# Side-chain swaps in a minibinder against a DUF2591 protein

The target is a DUF2591 domain-containing protein from Bradyrhizobium.

Target sequence: MVDAMNNETLFNCYTHNAEPEWSGFTALEIGGCIDEGDITHGGVPDNLAQFWTVYGRCTWGGVEAISDCDTRVLAVAVAAELGRRSNLPVRNE

Starting binder: MSLLEILQRIFRKKGFDALVKYLKELEKKEGIGNIVAEDDNYYVTVIIYDKNGNKLRRIYLEKQ

Computed backbone of the complex, before any changes:
């Protein structure tokens, strides 16, 4: 049961935790992150990561952060739920 | 065309300076307070903040 997954858990990279427009994304991806004050660094190896982000992969290249997750297990669960909603594949790094 | 696609296209075709100019015009839109952009070796990072300083969107552009 995933009834504990609210909009804050799923969409916390957006103001008001709003669900994004999915048609611009081709896939969902998970990556580790480190927050260094003014900037958040993505693409960090799991053993160095402070948190994990679910990204939407763009048709033209690039990614957009959708949800920051405290654990990789949560990121996997979030990505799976977003994949069900969007009909987008979840890609492993 | 989504914002991510627009920014990616501007960076690829016109470079970082042109991207920054576009982002400065975008900062004038209602709801946006500040936009931070950083050009590093692997990505261009764009973070859009609202007027209260909350992160609104966080985008990574590929440099190809």
């Amino acid at each position: 049961m995933v009834d504990a997954m609210n909009n804050e858990t799923l969409f916390n990279c957006y103001t008001h935790n709003a669900e994004p427009e999915w048609s611009g994304f081709t896939a969902l991806e998970i990556g580790g992150c480190i927050d260094e004050g003014d900037i958040t660094h993505g693409g960090v190896p799991d053993n160095l990561a402070q948190f994990w982000t679910v990204y939407g992969r763009c048709t033209w290249g690039g990614v957009e952060a959708i949800s920051d997750c405290d654990t990789r297990v949560l990121a996997v669960a979030v990505a799976a739920e977003l994949g069900r909603r969007s009909n987008l594949p979840v890609r492993n790094e | 065309m989504s914002l991510l696609e627009i920014l990616q296209r501007i960076f690829r075709k016109k470079g970082f300076d042109a991207l920054v100019k576009y982002l400065k015009e975008l900062e004038k839109k209602e709801g946006i307070g500040n936009i931070v952009a950083e050009d590093d070796n692997y990505y261009v990072t764009v973070i859009i903040y609202d007027k209260n300083g909350n992160k609104l969107r966080r985008i990574y552009l590929e440099k190809q």

Structures and outcomes alike come from a prediction model's assessment of the interface, with nothing measured in a lab.

## 1. Arg12 to Tyr and Lys55 to Met

Swapping binder Arg12 to Tyr in helix 1 and Lys55 to Met in a loop is predicted to be neutral. Arg12 hydrogen-bonds to the backbone of target Trp60, a residue the tyrosine only grazes. Met55 trades the lysine's hydrogen bond to target Thr40 for packing on target Cys13 and backbone bonding with Thr15. Losses and gains may cancel. The starting binder remains the parent sequence, the best design so far.

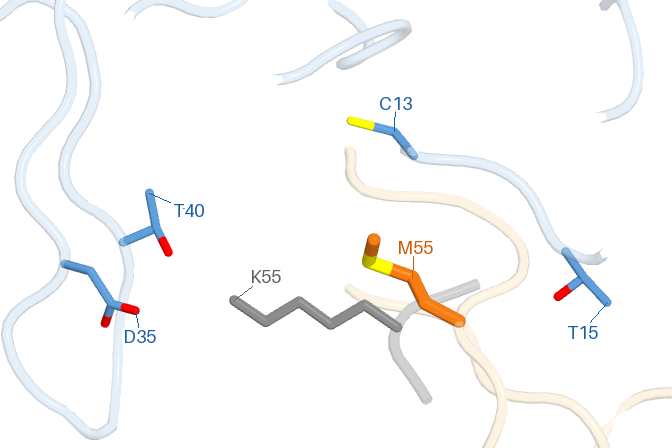
Lys55 to Met near target Cys13, Thr15 and Thr40, with the old side chain gray, the new one orange and target residues blue. Each close-up shows one of several predicted models, with close polar atoms joined by dashes; the text goes by what most predictions agree on, which may be fewer bonds.

## 2. Glu5 to Tyr

Changing binder Glu5 to Tyr in helix 1 leaves the modelled interaction about the same. Glutamate rests against target Cys58 and Trp60 and hydrogen-bonds to the latter, while tyrosine keeps only the Trp60 packing. A new backbone bond between binder Lys55 and target Thr15 may compensate. The swap is not kept.

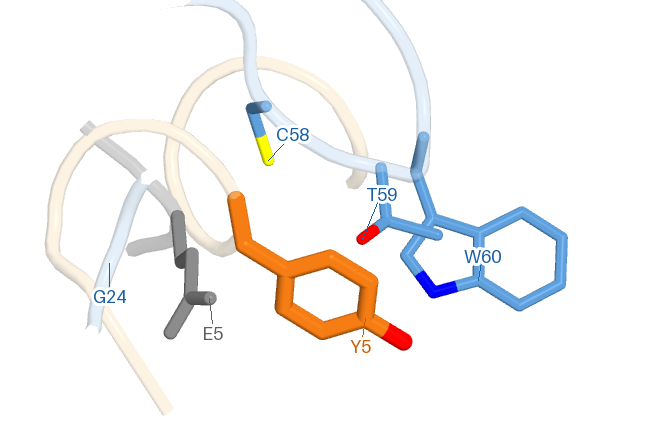
Glu5 to Tyr beside target Cys58, Thr59 and Trp60.

## 3. Leu56 to Ser

With binder Leu56 to Ser in strand 3, the modelled interaction gets stronger. Leucine lies against target Thr15, whereas serine only brushes target Cys13, Tyr14 and Thr15. Binder Thr45 also loses contact with target Ile39. These contacts do not explain the gain, though a small polar residue may be easier to accommodate here. Ser56 enters the parent sequence.

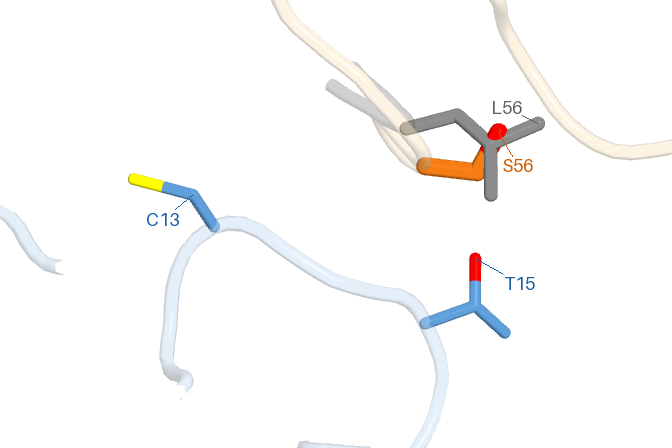
Leu56 to Ser with target Cys13 and Thr15.

## 4. Leu4 to Lys and Arg58 to His

Together, the binder swaps Leu4 to Lys in helix 1 and Arg58 to His in strand 3 are predicted to be strongly deleterious. In the parent sequence, Leu4 nestles against target Cys58, Gly62 and Val63, while Arg58 pairs backbones with target Ala65 and forms a salt bridge to Asp68. The variant cannot be placed reliably and is dropped. Lysine would bring charge into a nonpolar patch, and histidine is probably too short and weakly charged for the bridge. Either could be responsible.

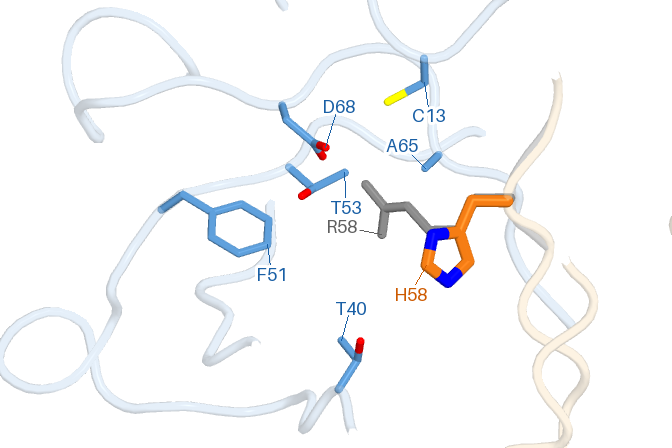
Arg58 to His, overlaid on the parent's pose, near target Thr40, Ala65 and Asp68.

## 5. Gln8 to Lys

The binder swap Gln8 to Lys in helix 1 makes the modelled interaction weaker. Glutamine touches target Trp60 and Gly61 and hydrogen-bonds to the Gly62 backbone. Lysine keeps the Trp60 packing but bonds to that residue's backbone instead, and binder Arg12 loses its own bond there. Binder Leu4 and Glu5 also lose contact with target Val63 and Cys58, respectively. Gln8 seems to help seat the helix, and it stays.

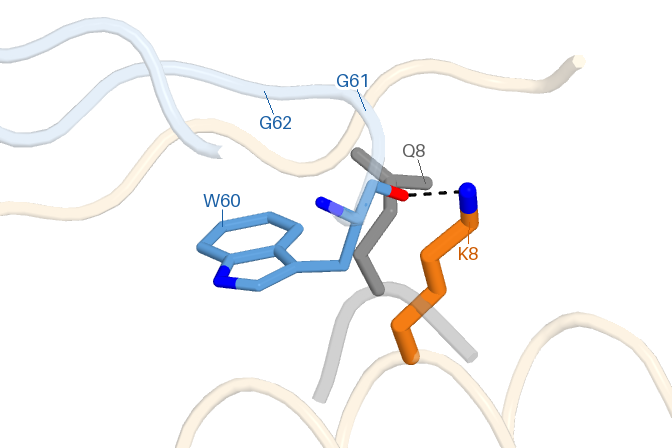
Gln8 to Lys beside target Trp60, Gly61 and Gly62.

## 6. Ile59 to Glu and Tyr60 to Asn

This step changes Ile59 to Glu and Tyr60 to Asn in binder strand 3, and the modelled interaction gets far weaker. Ile59 had leaned on target Glu64, and Tyr60 on target Tyr55 and Val63, with a backbone bond to Val63. No dependable arrangement emerges for the variant, which is discarded. Charge repulsion at Glu64 and loss of the aromatic ring are both plausible causes.

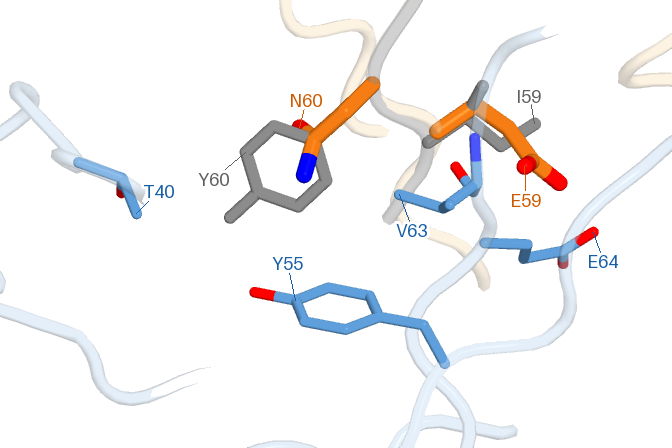
Ile59 to Glu and Tyr60 to Asn, overlaid on the parent's pose, with target Tyr55, Val63 and Glu64.

## 7. Ile47 to His

In binder strand 2, Ile47 to His is predicted to be neutral. Isoleucine has no consistent target contact in the parent sequence, and histidine only skims target Thr40, suggesting a peripheral position. Binder Ser56 and Arg58 gain hydrogen bonds to target Thr15 and Thr53, respectively, and binder Tyr60 meets target Gly42, without net benefit. Ile47 is retained.

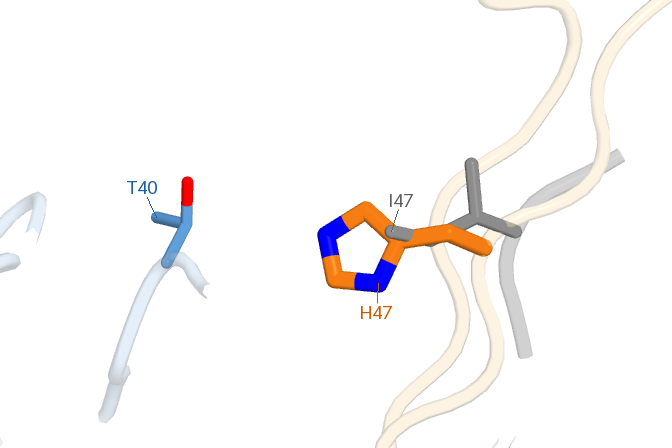
Ile47 to His next to target Thr40.

## 8. Asp50 to Ala and Arg57 to His

Combining binder Asp50 to Ala in strand 2 with Arg57 to His in strand 3 greatly weakens the modelled interaction. Asp50 hardly reaches target Thr15, but Arg57 lies against target Tyr14 and forms a salt bridge with Glu64. The variant's placement is uncertain, and it is set aside. Losing the arginine looks the likelier cause, although the two swaps are not separated.

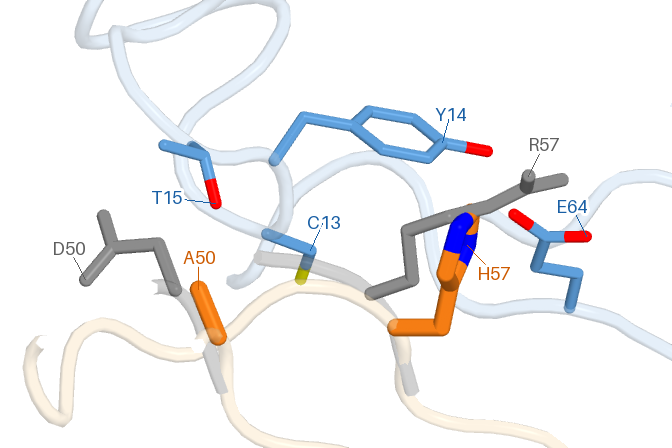
Asp50 to Ala and Arg57 to His with target Tyr14, Thr15 and Glu64.

## 9. Ile59 to Arg

On its own, binder Ile59 to Arg is predicted to be highly deleterious. Isoleucine sits against target Glu64, so a positive charge might look attractive, yet the variant finds no convincing position on the target. As glutamate here was also part of a poor variant, this strand position probably favors nonpolar packing over either charge. The parent sequence is unchanged.

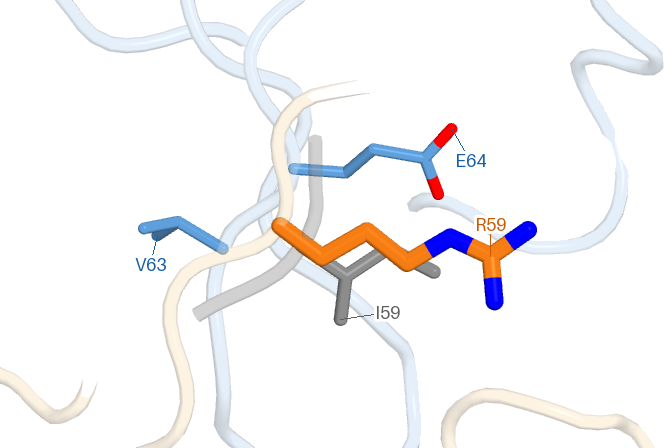
Ile59 to Arg beside target Val63 and Glu64.

## 10. Glu38 to Pro and Tyr60 to Asp

With binder Glu38 to Pro in strand 1 and Tyr60 to Asp in strand 3, the modelled interaction gets much weaker. Asp60 keeps the backbone bond and packing with target Val63 but loses target Tyr55. Glu38 had no stable contact, and proline only grazes target Ile39 and His41. Binder Leu4 also leaves its patch for target Trp60. Both the missing ring and a proline-distorted strand could contribute, and neither swap is kept.

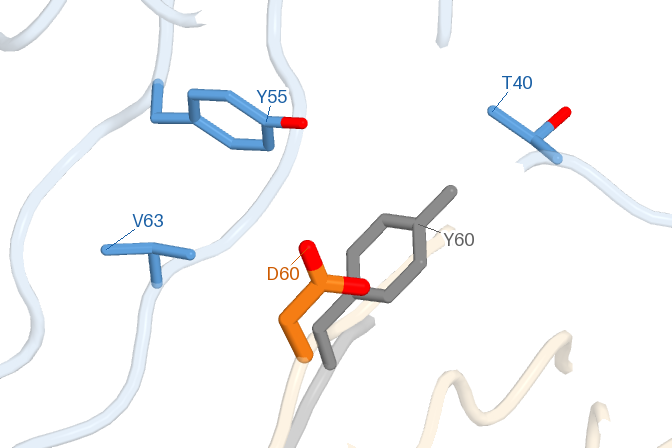
Tyr60 to Asp with target Thr40, Tyr55 and Val63.

## 11. Ser56 to Met and Arg58 to His

Ser56 to Met and Arg58 to His, both in binder strand 3, are predicted to be severely deleterious as a pair. The modelled complex is too uncertain for new contacts to be read. Methionine restores bulk near target Thr15, where trimming leucine had helped, and histidine probably forfeits the bridge to target Asp68. Both variants carrying His58 fare badly, which implicates it without isolating it. The parent sequence stands.

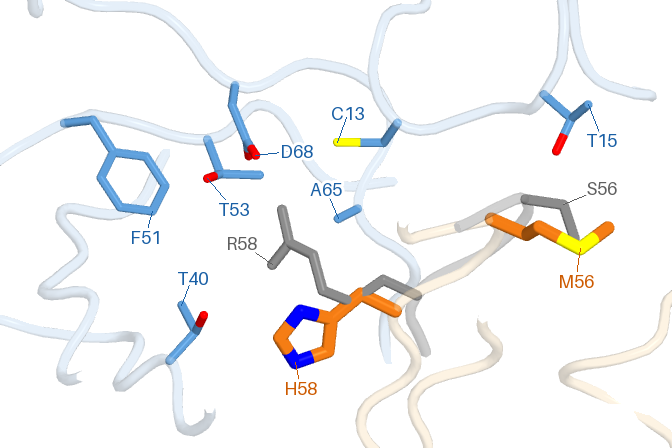
Ser56 to Met and Arg58 to His near target Cys13, Thr15, Ala65 and Asp68.

## 12. Lys29 to Ala and Asp40 to Leu

Two binder loop swaps, Lys29 to Ala and Asp40 to Leu, are together predicted to be beneficial. Position 29 has no regular target contact before or after. Asp40 had none either, but leucine settles against target Ile39, and binder Tyr43 gains a hydrogen bond to the backbone of target Gly42. The new hydrophobic contact is a reasonable explanation, though Ala29 may contribute. Both swaps are carried forward.

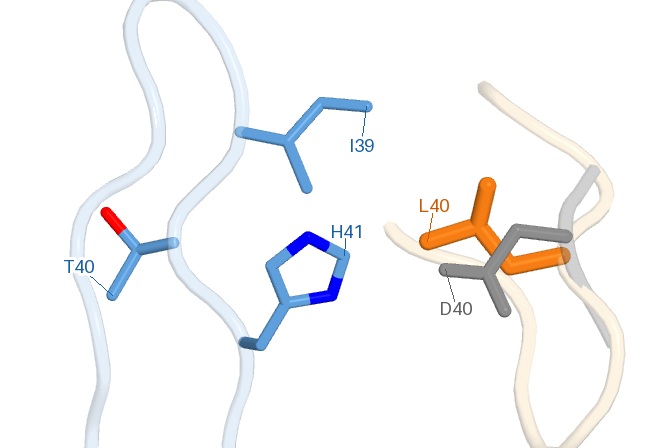
Asp40 to Leu beside target Ile39, Thr40 and His41.

## 13. Tyr60 to His

Binder Tyr60 to His weakens the modelled interaction. Histidine preserves the packing on target Tyr55 and Val63 and the backbone pairing, but loses the hydrogen bond to the backbone of target Thr40. The smaller ring presumably cannot match the reach of tyrosine's hydroxyl. Tyr60 stays.

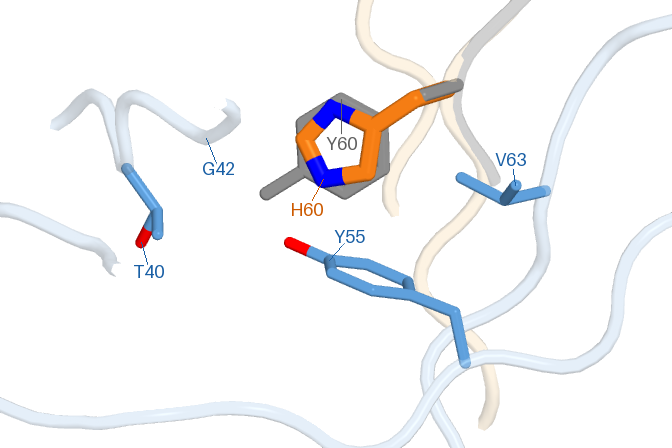
Tyr60 to His among target Thr40, Gly42, Tyr55 and Val63.

## 14. Arg9 to Trp and Ile59 to Met

After binder Arg9 to Trp in helix 1 and Ile59 to Met in strand 3, the modelled interaction gets stronger. Arg9 had touched target Trp60, whereas the new tryptophan makes no lasting contact. Methionine rests on target Glu64 as isoleucine did. Its flexible, nonpolar chain may fit better, but the contacts neither explain the gain nor assign it to one swap. Both join the parent sequence.

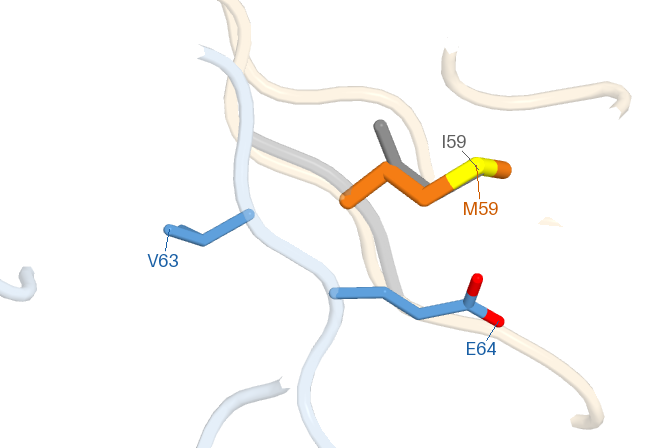
Ile59 to Met with target Val63 and Glu64.

## 15. Leu4 to Ser and Leu40 to Val

Changing binder Leu4 to Ser in helix 1 and Leu40 to Val in a loop is predicted to be strongly deleterious. Leu4 had covered target Phe25, Cys58, Gly62 and Val63, while serine meets only Trp60. The shorter Val40 scarcely reaches target Ile39. Binder Glu5, Gln8 and Arg12 lose contacts too, and binder Glu38 approaches the like-charged target Asp38. Shrinking these hydrophobic side chains appears to unseat the helix, and the pair is rejected.

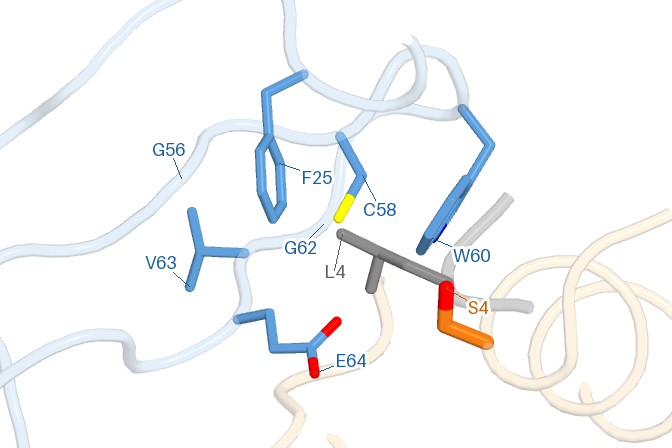
Leu4 to Ser near target Phe25, Cys58, Trp60, Gly62 and Val63.

## 16. Glu38 to Pro

Made alone, binder Glu38 to Pro is predicted to be deleterious. The glutamate's light touch on target Ile39 disappears, as does the packing of binder Leu40 on that residue. New contacts from binder Gln8 to target Cys58 and Gly62 do not make up the loss. Proline lacks a backbone NH and may distort strand 1 and the following loop. Glu38 is kept.

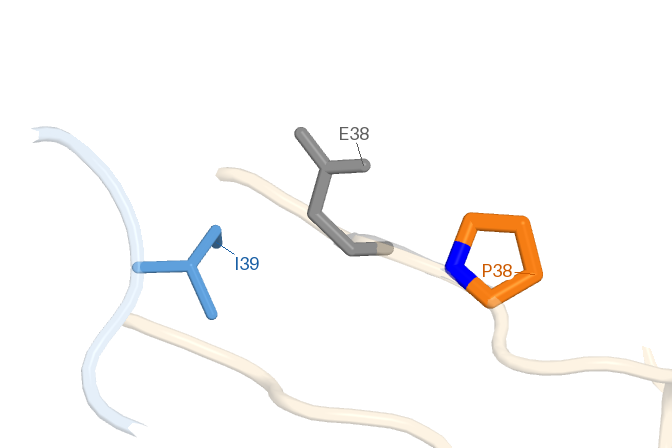
Glu38 to Pro next to target Ile39.

## What this target wants from a binder

The best design comes from step 14 and carries Arg9 to Trp, Lys29 to Ala, Asp40 to Leu, Leu56 to Ser and Ile59 to Met. Its interface is confidently predicted, and its modelled interaction is far stronger than the starting binder's.

Final binder: MSLLEILQWIFRKKGFDALVKYLKELEKAEGIGNIVAEDLNYYVTVIIYDKNGNKSRRMYLEKQ

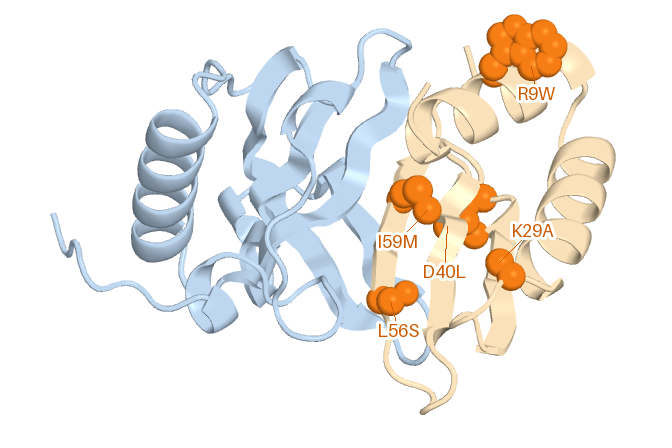
The final complex, with the target pale blue, the binder pale orange and side chains that differ from the start as orange spheres.

The predictions favor a binder strand that pairs with the target backbone at Val63 and Ala65. Along it, they favor long positive side chains at binder positions 57 and 58, bridging to target Glu64 and Asp68, although these arginines were only replaced alongside other swaps. Binder position 59 suits a nonpolar residue such as methionine or isoleucine. Position 60 suits tyrosine, which both lies against target Tyr55 and reaches the Thr40 backbone.

On the binder helix, the predictions favor Leu4 in the patch around target Phe25 and Val63, and Gln8 bonded to the backbone of target Gly62. They also favor a small residue at binder position 56 and, less certainly, leucine at 40 against target Ile39.

The binder changes they count against are charge at 59, smaller side chains at 60, lysine at 8 and proline at 38. On the evidence of paired swaps, polar residues at 4 and histidine at 57 or 58 are also best avoided.